The starting design is a 70-residue minibinder that rests its strands against a helix of its target, DNA polymerase-3 subunit epsilon from Bacteroidota.

Target sequence: MEYAVVDIETTGGNAGGSRITEIAVLIHNGKEVIERWETLVNPQQHIPLYITALTGISNEMVYEAPLFQDIAKELLELLSNRIFVAHNVNFDYSFVRHQLEDAGYKWTAPKLCTVRAARKIKPGLPSYSLGNLCRSLDISLENRHRAGGDADATAVLLSLLINDGALEIQKMIKKTAPDQRLPPNLPPEDFQNLPEKPGVYYFYNAQKKVVYVGKAVNLKKKSSFTLQRSQGYTSKTAFFKGHIRYFF

Starting design: MEEALRRIFEKYRVERLVTRMRDGDFTHILFAAKDEEGDDVLVVLTVNDRTGAASFWAPDADPRDYKKFQ

Predicted structure:
């Protein structure tokens, strides 16, 4: 079983409007990294100053970098038939999937989130952000906030997690299988950010009338399950106001 | 913008304002916060100053690593 450990840098947080500026892919065989690939990407949009301050990636650096479409086929080949692994995986997955689709490629993969895996396999640590988690586990972290350095650290973390919790890793991969679908009108970021805690959720039709009200022990799981069952509806953008709201 | 701020305060325990900056037609407001699990996060609120549209996200970053913003 092979894993593609991915880290990206972007121009912002929304896969629909922001774009990748750097990507690293490390092929992991379940024990160690066996192949490494990374590139800057010209996002064809402005990189905000706060991003440059965080990542060190400037508009000047990416000006001569390849466009995503120029590297899309090579990236797809690296990702194919592998488990997509990242720290906060849905963020990276949504960007990669969106930009591959824009380049004309349809791609899905099973996912593994190293944040969620670390919380389950190594509970009780002070923080599960990549930097703090690496410090807690004595993982070397160089070139922080660059895709290559962050991916290197994530790959070492993956090796530790597989060593300590292979069975839990398998369970998590199955739960993220590509057959989990969201309505087209629900932004992936809003779903990714849903709490895994008790709550109340509302689904609205296009006329902003409540068509369903639910209560859940795990709000994210229940909302996903309900949406899958109701895929025949026309969905609209979800709005959050104290509770999770979705429009069909 | 008010709705985005309300959602941030509901999802995160905001501890301080790191910085506010304008970049073209956009204003970016960076908060040091805790997520629901108690982890330190950086939350970025972006407002399109022309339309009023706002969004937010939490890059995987420790607010303490942003010396430029302290």
């Amino acid at each position: 079983m092979e894993y593609a450990v991915v880290d990206i840098e972007t121009t912002g947080g929304n896969a629909g409007g922001s774009r990748i500026t750097e990507i690293a892919v490390l092929i992991h065989n379940g024990k160690e990294v066996i192949e490494r690939w990374e590139t800057l990407v010209n996002p064809q949009q402005h990189i905000p100053l706060y991003i440059t301050a965080l990542t060190g990636i400037s508009n000047e650096m990416v000006y001569e970098a390849p466009l995503f479409q120029d590297i899309a086929k090579e990236l797809l080949e690296l990702l194919s038939n592998r488990i997509f692994v990242a720290h906060n995986v849905n963020f990276d997955y949504s960007f990669v999937r969106h930009q591959l689709e824009d380049a004309g490629y349809k791609w899905t993969a099973p996912k593994l989130c190293t944040v969620r895996a670390a919380r389950k396999i190594k509970p009780g640590l002070p923080s599960y952000s990549l930097g703090n988690l690496c410090r807690s586990l004595d993982i070397s972290l160089e070139n922080r906030h660059r895709a290559g350095g962050d991916a290197d650290a994530t790959a070492v973390l993956l090796s530790l997690l597989i060593n300590d919790g292979a069975l839990e890793i398998q369970k998590m991969i199955k739960k993220t299988a590509p057959d989990q679908r969201l309505p087209p009108n629900l932004p992936p970021e809003d779903f990714q950010n849903l709490p895994e805690k008790p709550g109340v959720y509302y689904f609205y039709n296009a006329q902003k009338k409540v068509v369903y009200v639910g209560k859940a022990v795990n709000l994210k799981k229940k909302s996903s399950f309900t949406l899958q069952r109701s895929q025949g509806y026309t969905s609209k953008t979800a709005f959050f106001k104290g509770h999770i709201r979705y429009f069909f | 913008m008010e709705e985005a701020l309300r959602r941030i305060f509901e999802k995160y325990r905001v501890e301080r304002l790191v910085t506010r900056m304008r970049d073209g037609d956009f204003t970016h407001i960076l908060f040091a916060a805790k997520d629901e699990e108690g982890d330190d996060v950086l939350v970025v609120l972006t407002v399109n100053d022309r339309t009023g549209a706002a969004s937010f996200w939490a890059p995987d970053a420790d607010p303490r690593d942003y010396k430029k913003f302290q």

The binder's Met21, His28, Leu30, Val44, Trp57 and Phe69 gather around target Tyr50, while its Asp39, Asp60 and Asp62 pair with target Arg119, Arg144 and Arg135, respectively. All structures and changes in binding described here are predicted, and none is measured.

## Leucine at 44

What happens with leucine in place of the binder's Val44? The predicted effect is strongly negative. Valine, on the third strand, packs against target Tyr50, whereas the mutant cannot be placed on the target with confidence. Leucine is longer and branches farther from the backbone, so it may crowd the tyrosine, though without a reliable pose that remains a guess.

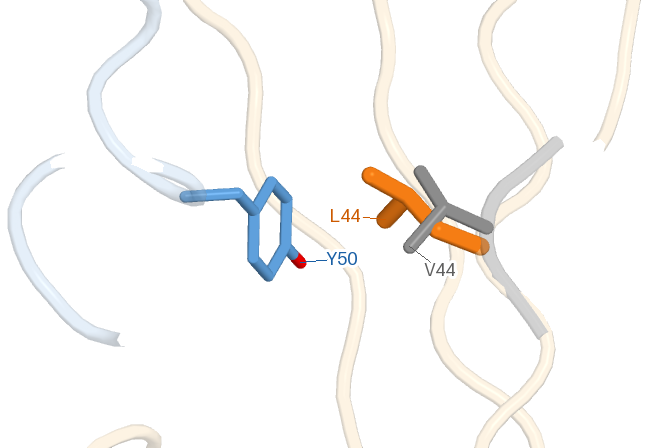
Leucine in place of Val44 beside target Tyr50, with the old side chain gray, the new one orange and target residues blue. Each close-up shows one of several predicted models, with close polar atoms joined by dashes; the description keeps to bonds found in a majority of the models.

## Serine at 62

How does serine fare in place of Asp62, in a binder loop? Predicted binding is about the same. The salt bridge to target Arg135 disappears, and serine finds no steady partner. As the pose shifts, however, binder Glu37 pairs with target Arg119 and binder Asp65 meets target His145, which may make up the loss.

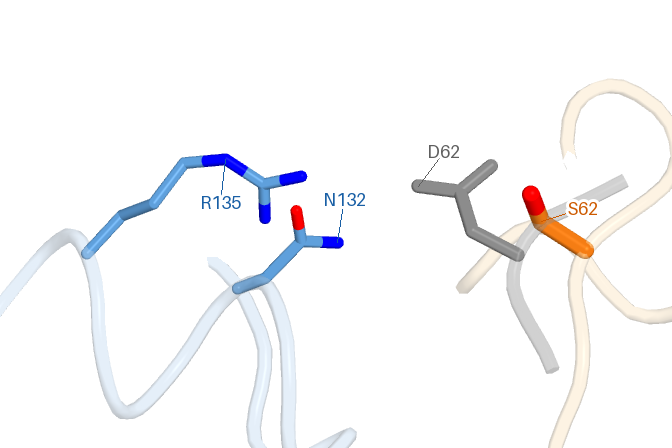
Serine in place of Asp62, with target Asn132 and Arg135.

## Leucine at 3

What about leucine in place of Glu3, in the binder's first helix? The computed effect is neutral. Neither side chain holds a contact with the target. The pose moves and binder His28 leaves target Pro48, at no apparent cost.

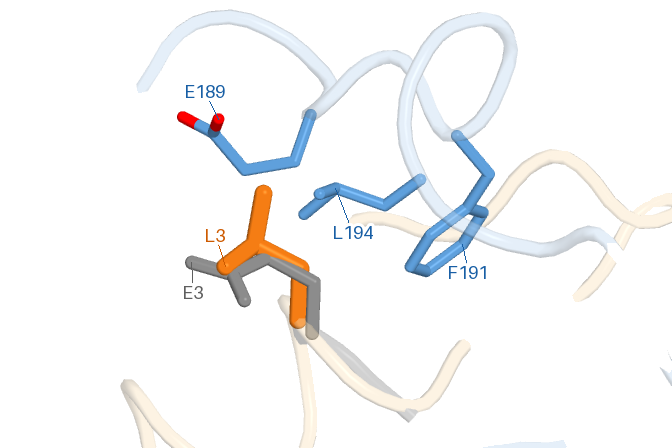
Leucine in place of Glu3, with target Glu189, Phe191 and Leu194 and the old binder laid onto the new pose.

## Leucine at 10

Farther along that helix, what does leucine do in place of Glu10? The mutant is about as likely to bind, by the model. The pose shifts, but neither residue engages the target steadily, so the added hydrophobic surface appears to go unused.

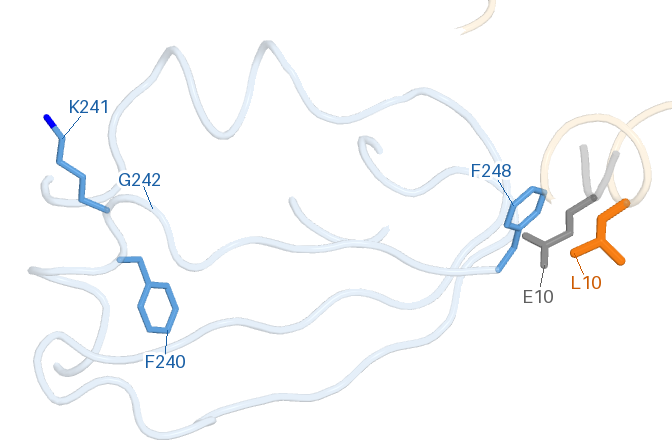
Leucine in place of Glu10, with target Phe240, Lys241, Gly242 and Phe248.

## Alanine at 10

And with the much smaller alanine in place of Glu10? The prediction hardly moves. Alanine also lacks a lasting contact, although the shifted pose pairs binder Glu37 with target Arg119. Charged, bulky and small side chains fare alike here, as suits a position outside the interface.

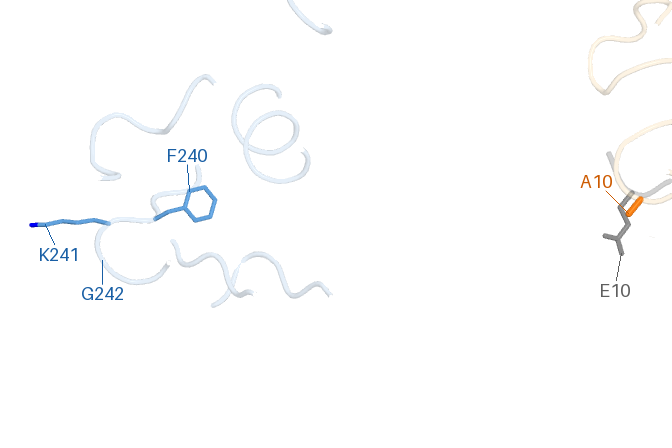
Alanine in place of Glu10, with target Phe240, Lys241 and Gly242.

## Glutamate at 68

What follows from a charge reversal, glutamate in place of Lys68 in the binder's second helix? Binding is predicted to stay much as it is. Lysine's packing against target Ala53 is lost, and glutamate makes no steady contact. The altered pose also separates binder Arg64 from the like-charged target Arg135, so a small loss and a small relief may cancel.

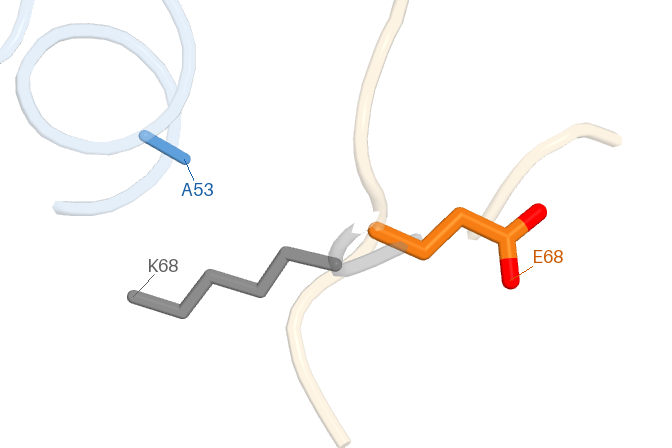
Glutamate in place of Lys68, with target Ala53.

## Leucine at 57

On the binder's fourth strand, what comes of leucine in place of Trp57? This mutant is predicted to bind far more weakly. Tryptophan lies against target Gly12, Gly13, Ile51 and Phe91 and hydrogen-bonds to Tyr50. Leucine only grazes Tyr50, and the binder adopts a different pose. Glycines leave backbone exposed for a flat ring to cover, and leucine offers neither a ring nor a hydrogen-bond donor.

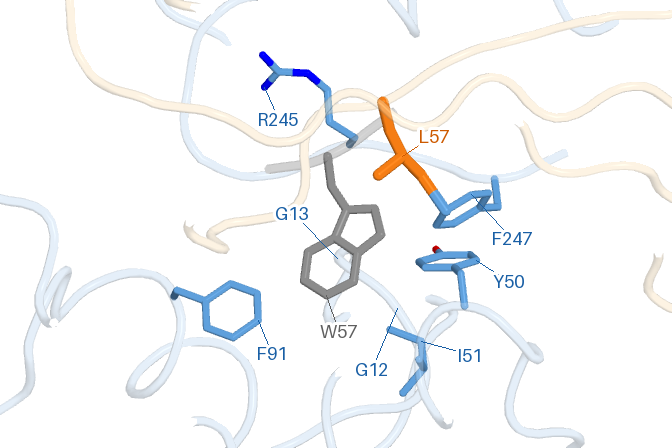
Leucine in place of Trp57, with target Gly12, Gly13, Tyr50, Ile51, Phe91, Arg245 and Phe247.

## Tyrosine at 57

How about another aromatic, tyrosine in place of Trp57? The mutation is computed to be highly unfavorable. Tyrosine keeps the packing on target Gly12, Gly13 and Phe91 and the hydrogen bond to Tyr50, but misses Ile51. The pose shifts, and a new salt bridge from binder Glu37 to target Arg119 does not rescue it. With both replacements in view, the site seems to need the breadth and shape of tryptophan's double ring.

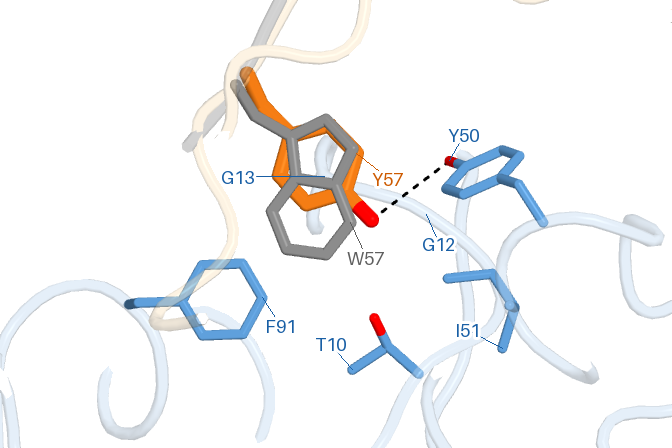
Tyrosine in place of Trp57, with target Thr10, Gly12, Gly13, Tyr50, Ile51 and Phe91.

## Aspartate at 37

What if a binder loop carries aspartate in place of Glu37? Predicted binding is essentially unchanged. Glutamate rests against target Arg119, and the shorter acid, in a shifted pose, adds a salt bridge to it. Binder Asp39 already pairs with that arginine, so another acid may have little to offer.

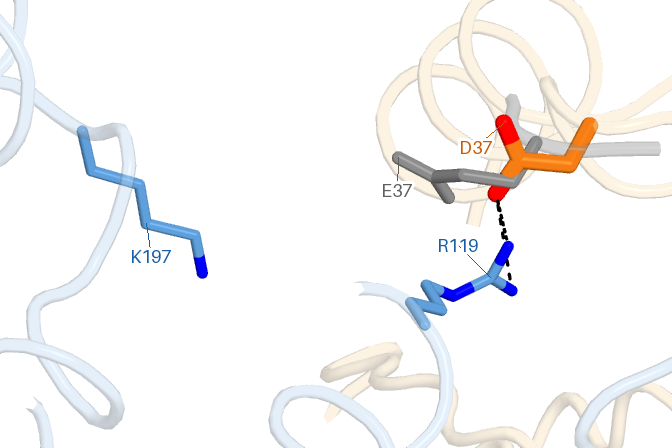
Aspartate in place of Glu37, with target Arg119 and Lys197.

## Leucine at 15

What does the binder's first strand make of leucine in place of Glu15? The computed effect is negligible. Despite some movement of the pose, neither residue has a steady partner on the target. The starting design is still the current lead.

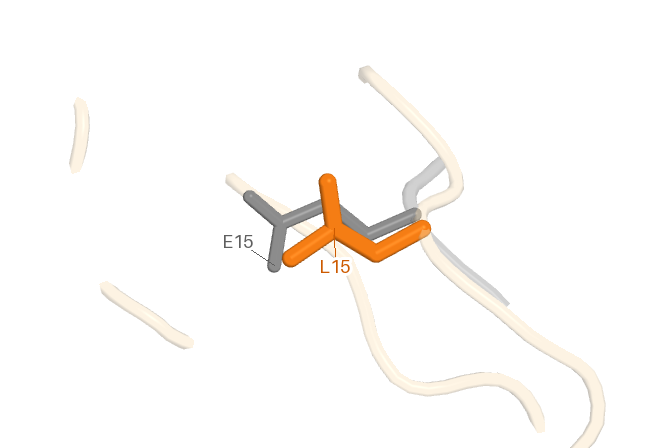
Leucine in place of Glu15, with no target residue near enough to draw.

## Tyrosine at 28

On the binder's second strand, what is the effect of tyrosine in place of His28? The mutant is predicted to bind more tightly and becomes the current lead. Both rings pack against target Pro48 and Tyr50, so the contacts alone do not explain the gain. Tyrosine's less polar ring may suit this hydrophobic patch better in the adjusted pose.

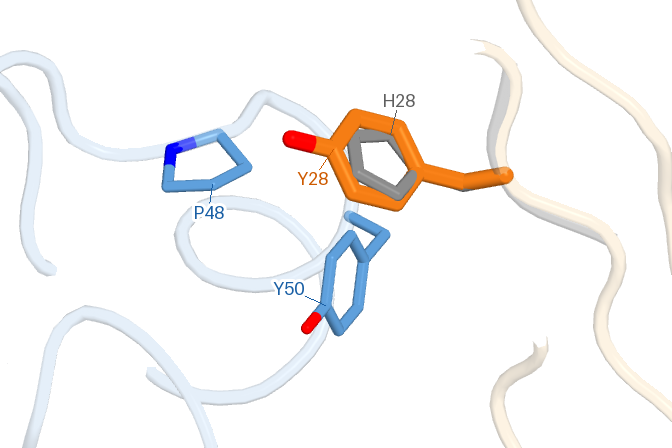
Tyrosine in place of His28, with target Pro48 and Tyr50 and the old binder laid onto the new pose.

## Proline at 64

Keeping Tyr28, what happens with proline in place of Arg64, early in the binder's second helix? The predicted effect is strongly positive, and this mutant takes over as the current lead. Arginine only brushes target Asn132, whereas proline packs against target Arg135. As the pose shifts, binder Asp40 gains hydrogen bonds to target Ser127 and Asn132, and binder Asp62 bonds to the Asn132 backbone, while binder Tyr66 leaves target Ala53.

Removing a positive charge from an arginine-rich region plausibly helps, and proline may also steady the start of the helix. This one mutation cannot separate the two explanations.

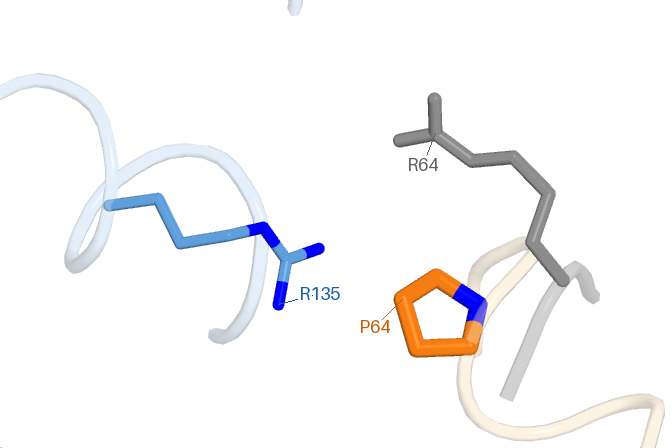
Proline in place of Arg64, with target Arg135 and the old binder laid onto the new pose.

## Serine at 61

In the binder loop just before that helix, what does serine do in place of Ala61? The mutant is much less likely to bind, by the model. Alanine lightly touches target Leu54, Arg144 and His145, and serine keeps only the latter two. Binder Asp62 gains a hold on target Gly131, but binder Asp60 loses its packing on target Ser129 and its hydrogen bond to the Leu130 backbone, and binder Pro64 leaves target Arg135. The added hydroxyl seems to unsettle the loop, so even a residue with little contact can matter through its neighbors.

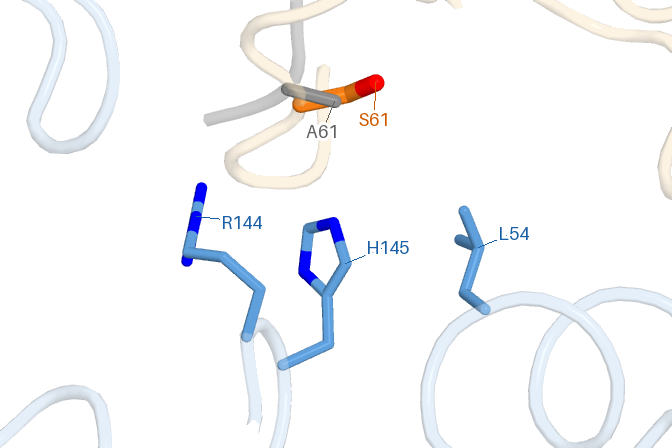
Serine in place of Ala61, with target Leu54, Arg144 and His145.

## Valine at 28

How does valine compare in place of the binder's Tyr28? It is predicted to bind about as well, and the current lead keeps tyrosine. Valine still packs on target Tyr50 but gives up Pro48, and binder Asp23 stops packing on target His46. A ring is apparently optional here, and what may count is a less polar side chain than histidine beside Tyr50.

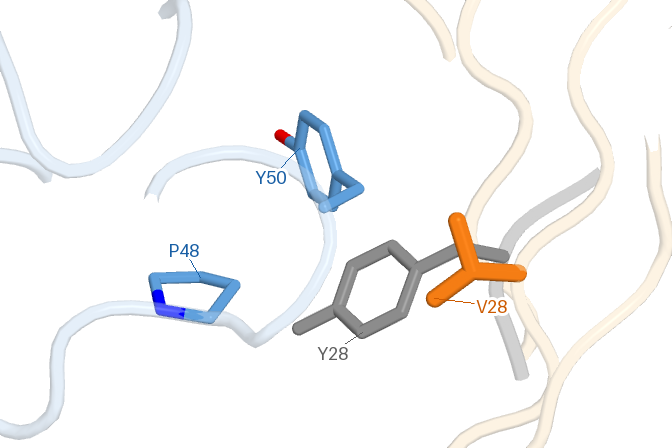
Valine in place of Tyr28, with target Pro48 and Tyr50.

## Aspartate at 55

What about aspartate in place of Ser55, on the binder's fourth strand? Computed binding stays level. The pose shifts, but neither side chain makes a lasting contact, so the extra negative charge has no evident partner.

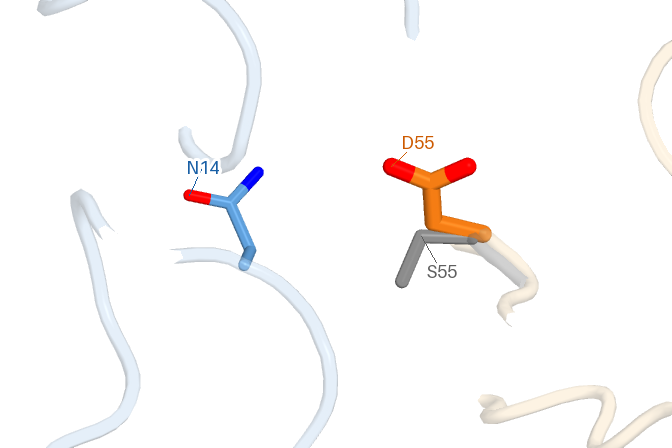
Aspartate in place of Ser55, with target Asn14 and the old binder laid onto the new pose.

## Asparagine at 39

On the binder's third strand, what follows from asparagine in place of Asp39? The predicted effect is sharply negative. Aspartate forms a salt bridge with target Arg119, packs on Tyr128 and hydrogen-bonds to its backbone. Asparagine trades these for a hydrogen bond to target Ser127.

In the shifted pose, binder Asp40 loses its bonds to target Ser127 and Asn132, and binder Asp60 leaves target Ser129. New contacts from binder Pro59 to target Leu54 and binder Asp62 to target Arg144 do not compensate. Since the two side chains are nearly the same size, the charge is probably what secures this region.

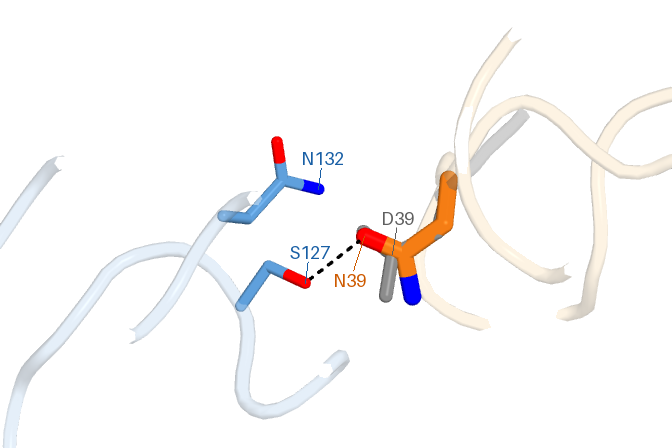
Asparagine in place of Asp39, with target Ser127 and Asn132 and the old binder laid onto the new pose.

## Leucine at 59

What comes of leucine in place of Pro59, on the binder's fourth strand? The mutation is computed to be favorable and joins the current lead. Proline has no steady contact, while leucine reaches target Leu54, a natural hydrophobic pairing that probably accounts for the gain. Binder Asp40 also adds a backbone hydrogen bond to target Ser129, and binder Asp62 stops packing on target Asn132.

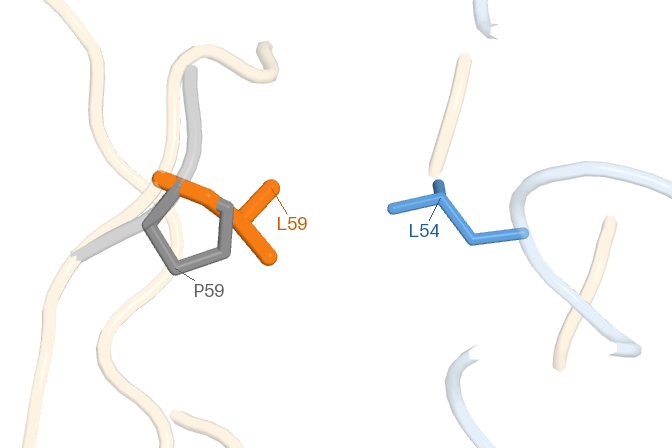
Leucine in place of Pro59, with target Leu54.

## What the target favors

The best design carries Tyr28, Leu59 and Pro64. It is predicted to bind far more tightly than the starting design, with a confidently modelled interface.

Final design: MEEALRRIFEKYRVERLVTRMRDGDFTYILFAAKDEEGDDVLVVLTVNDRTGAASFWALDADPPDYKKFQ

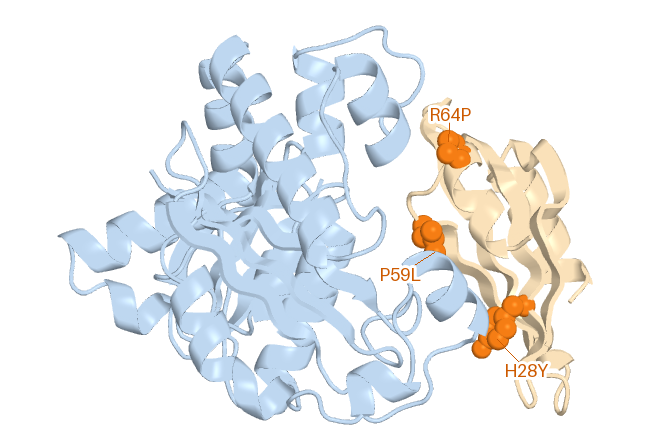
The final complex, with the target pale blue, the binder pale orange and side chains that differ from the start as orange spheres.

The predictions favor close hydrophobic packing around target Tyr50 and Leu54. On the binder, that means tryptophan at 57 to cover target Gly12, Gly13 and Phe91, compact valine at 44, tyrosine or valine at 28, and leucine at 59. Binder Met21, Leu30 and Phe69 complete this patch, though they go untested.

Toward the target's arginines, the predictions favor an acid at binder position 39 and proline over arginine at 64. Binder Asp40 and Asp60, also untested, supply hydrogen bonds along this side. Salt bridges are not all equal, since losing the one at 62 or adding one at 37 changes little, and the mutations at 3, 10, 15, 55 and 68 are likewise neutral. The changes to avoid, by the model, are a smaller side chain at 57, leucine at 44, serine at 61 and loss of the charge at 39.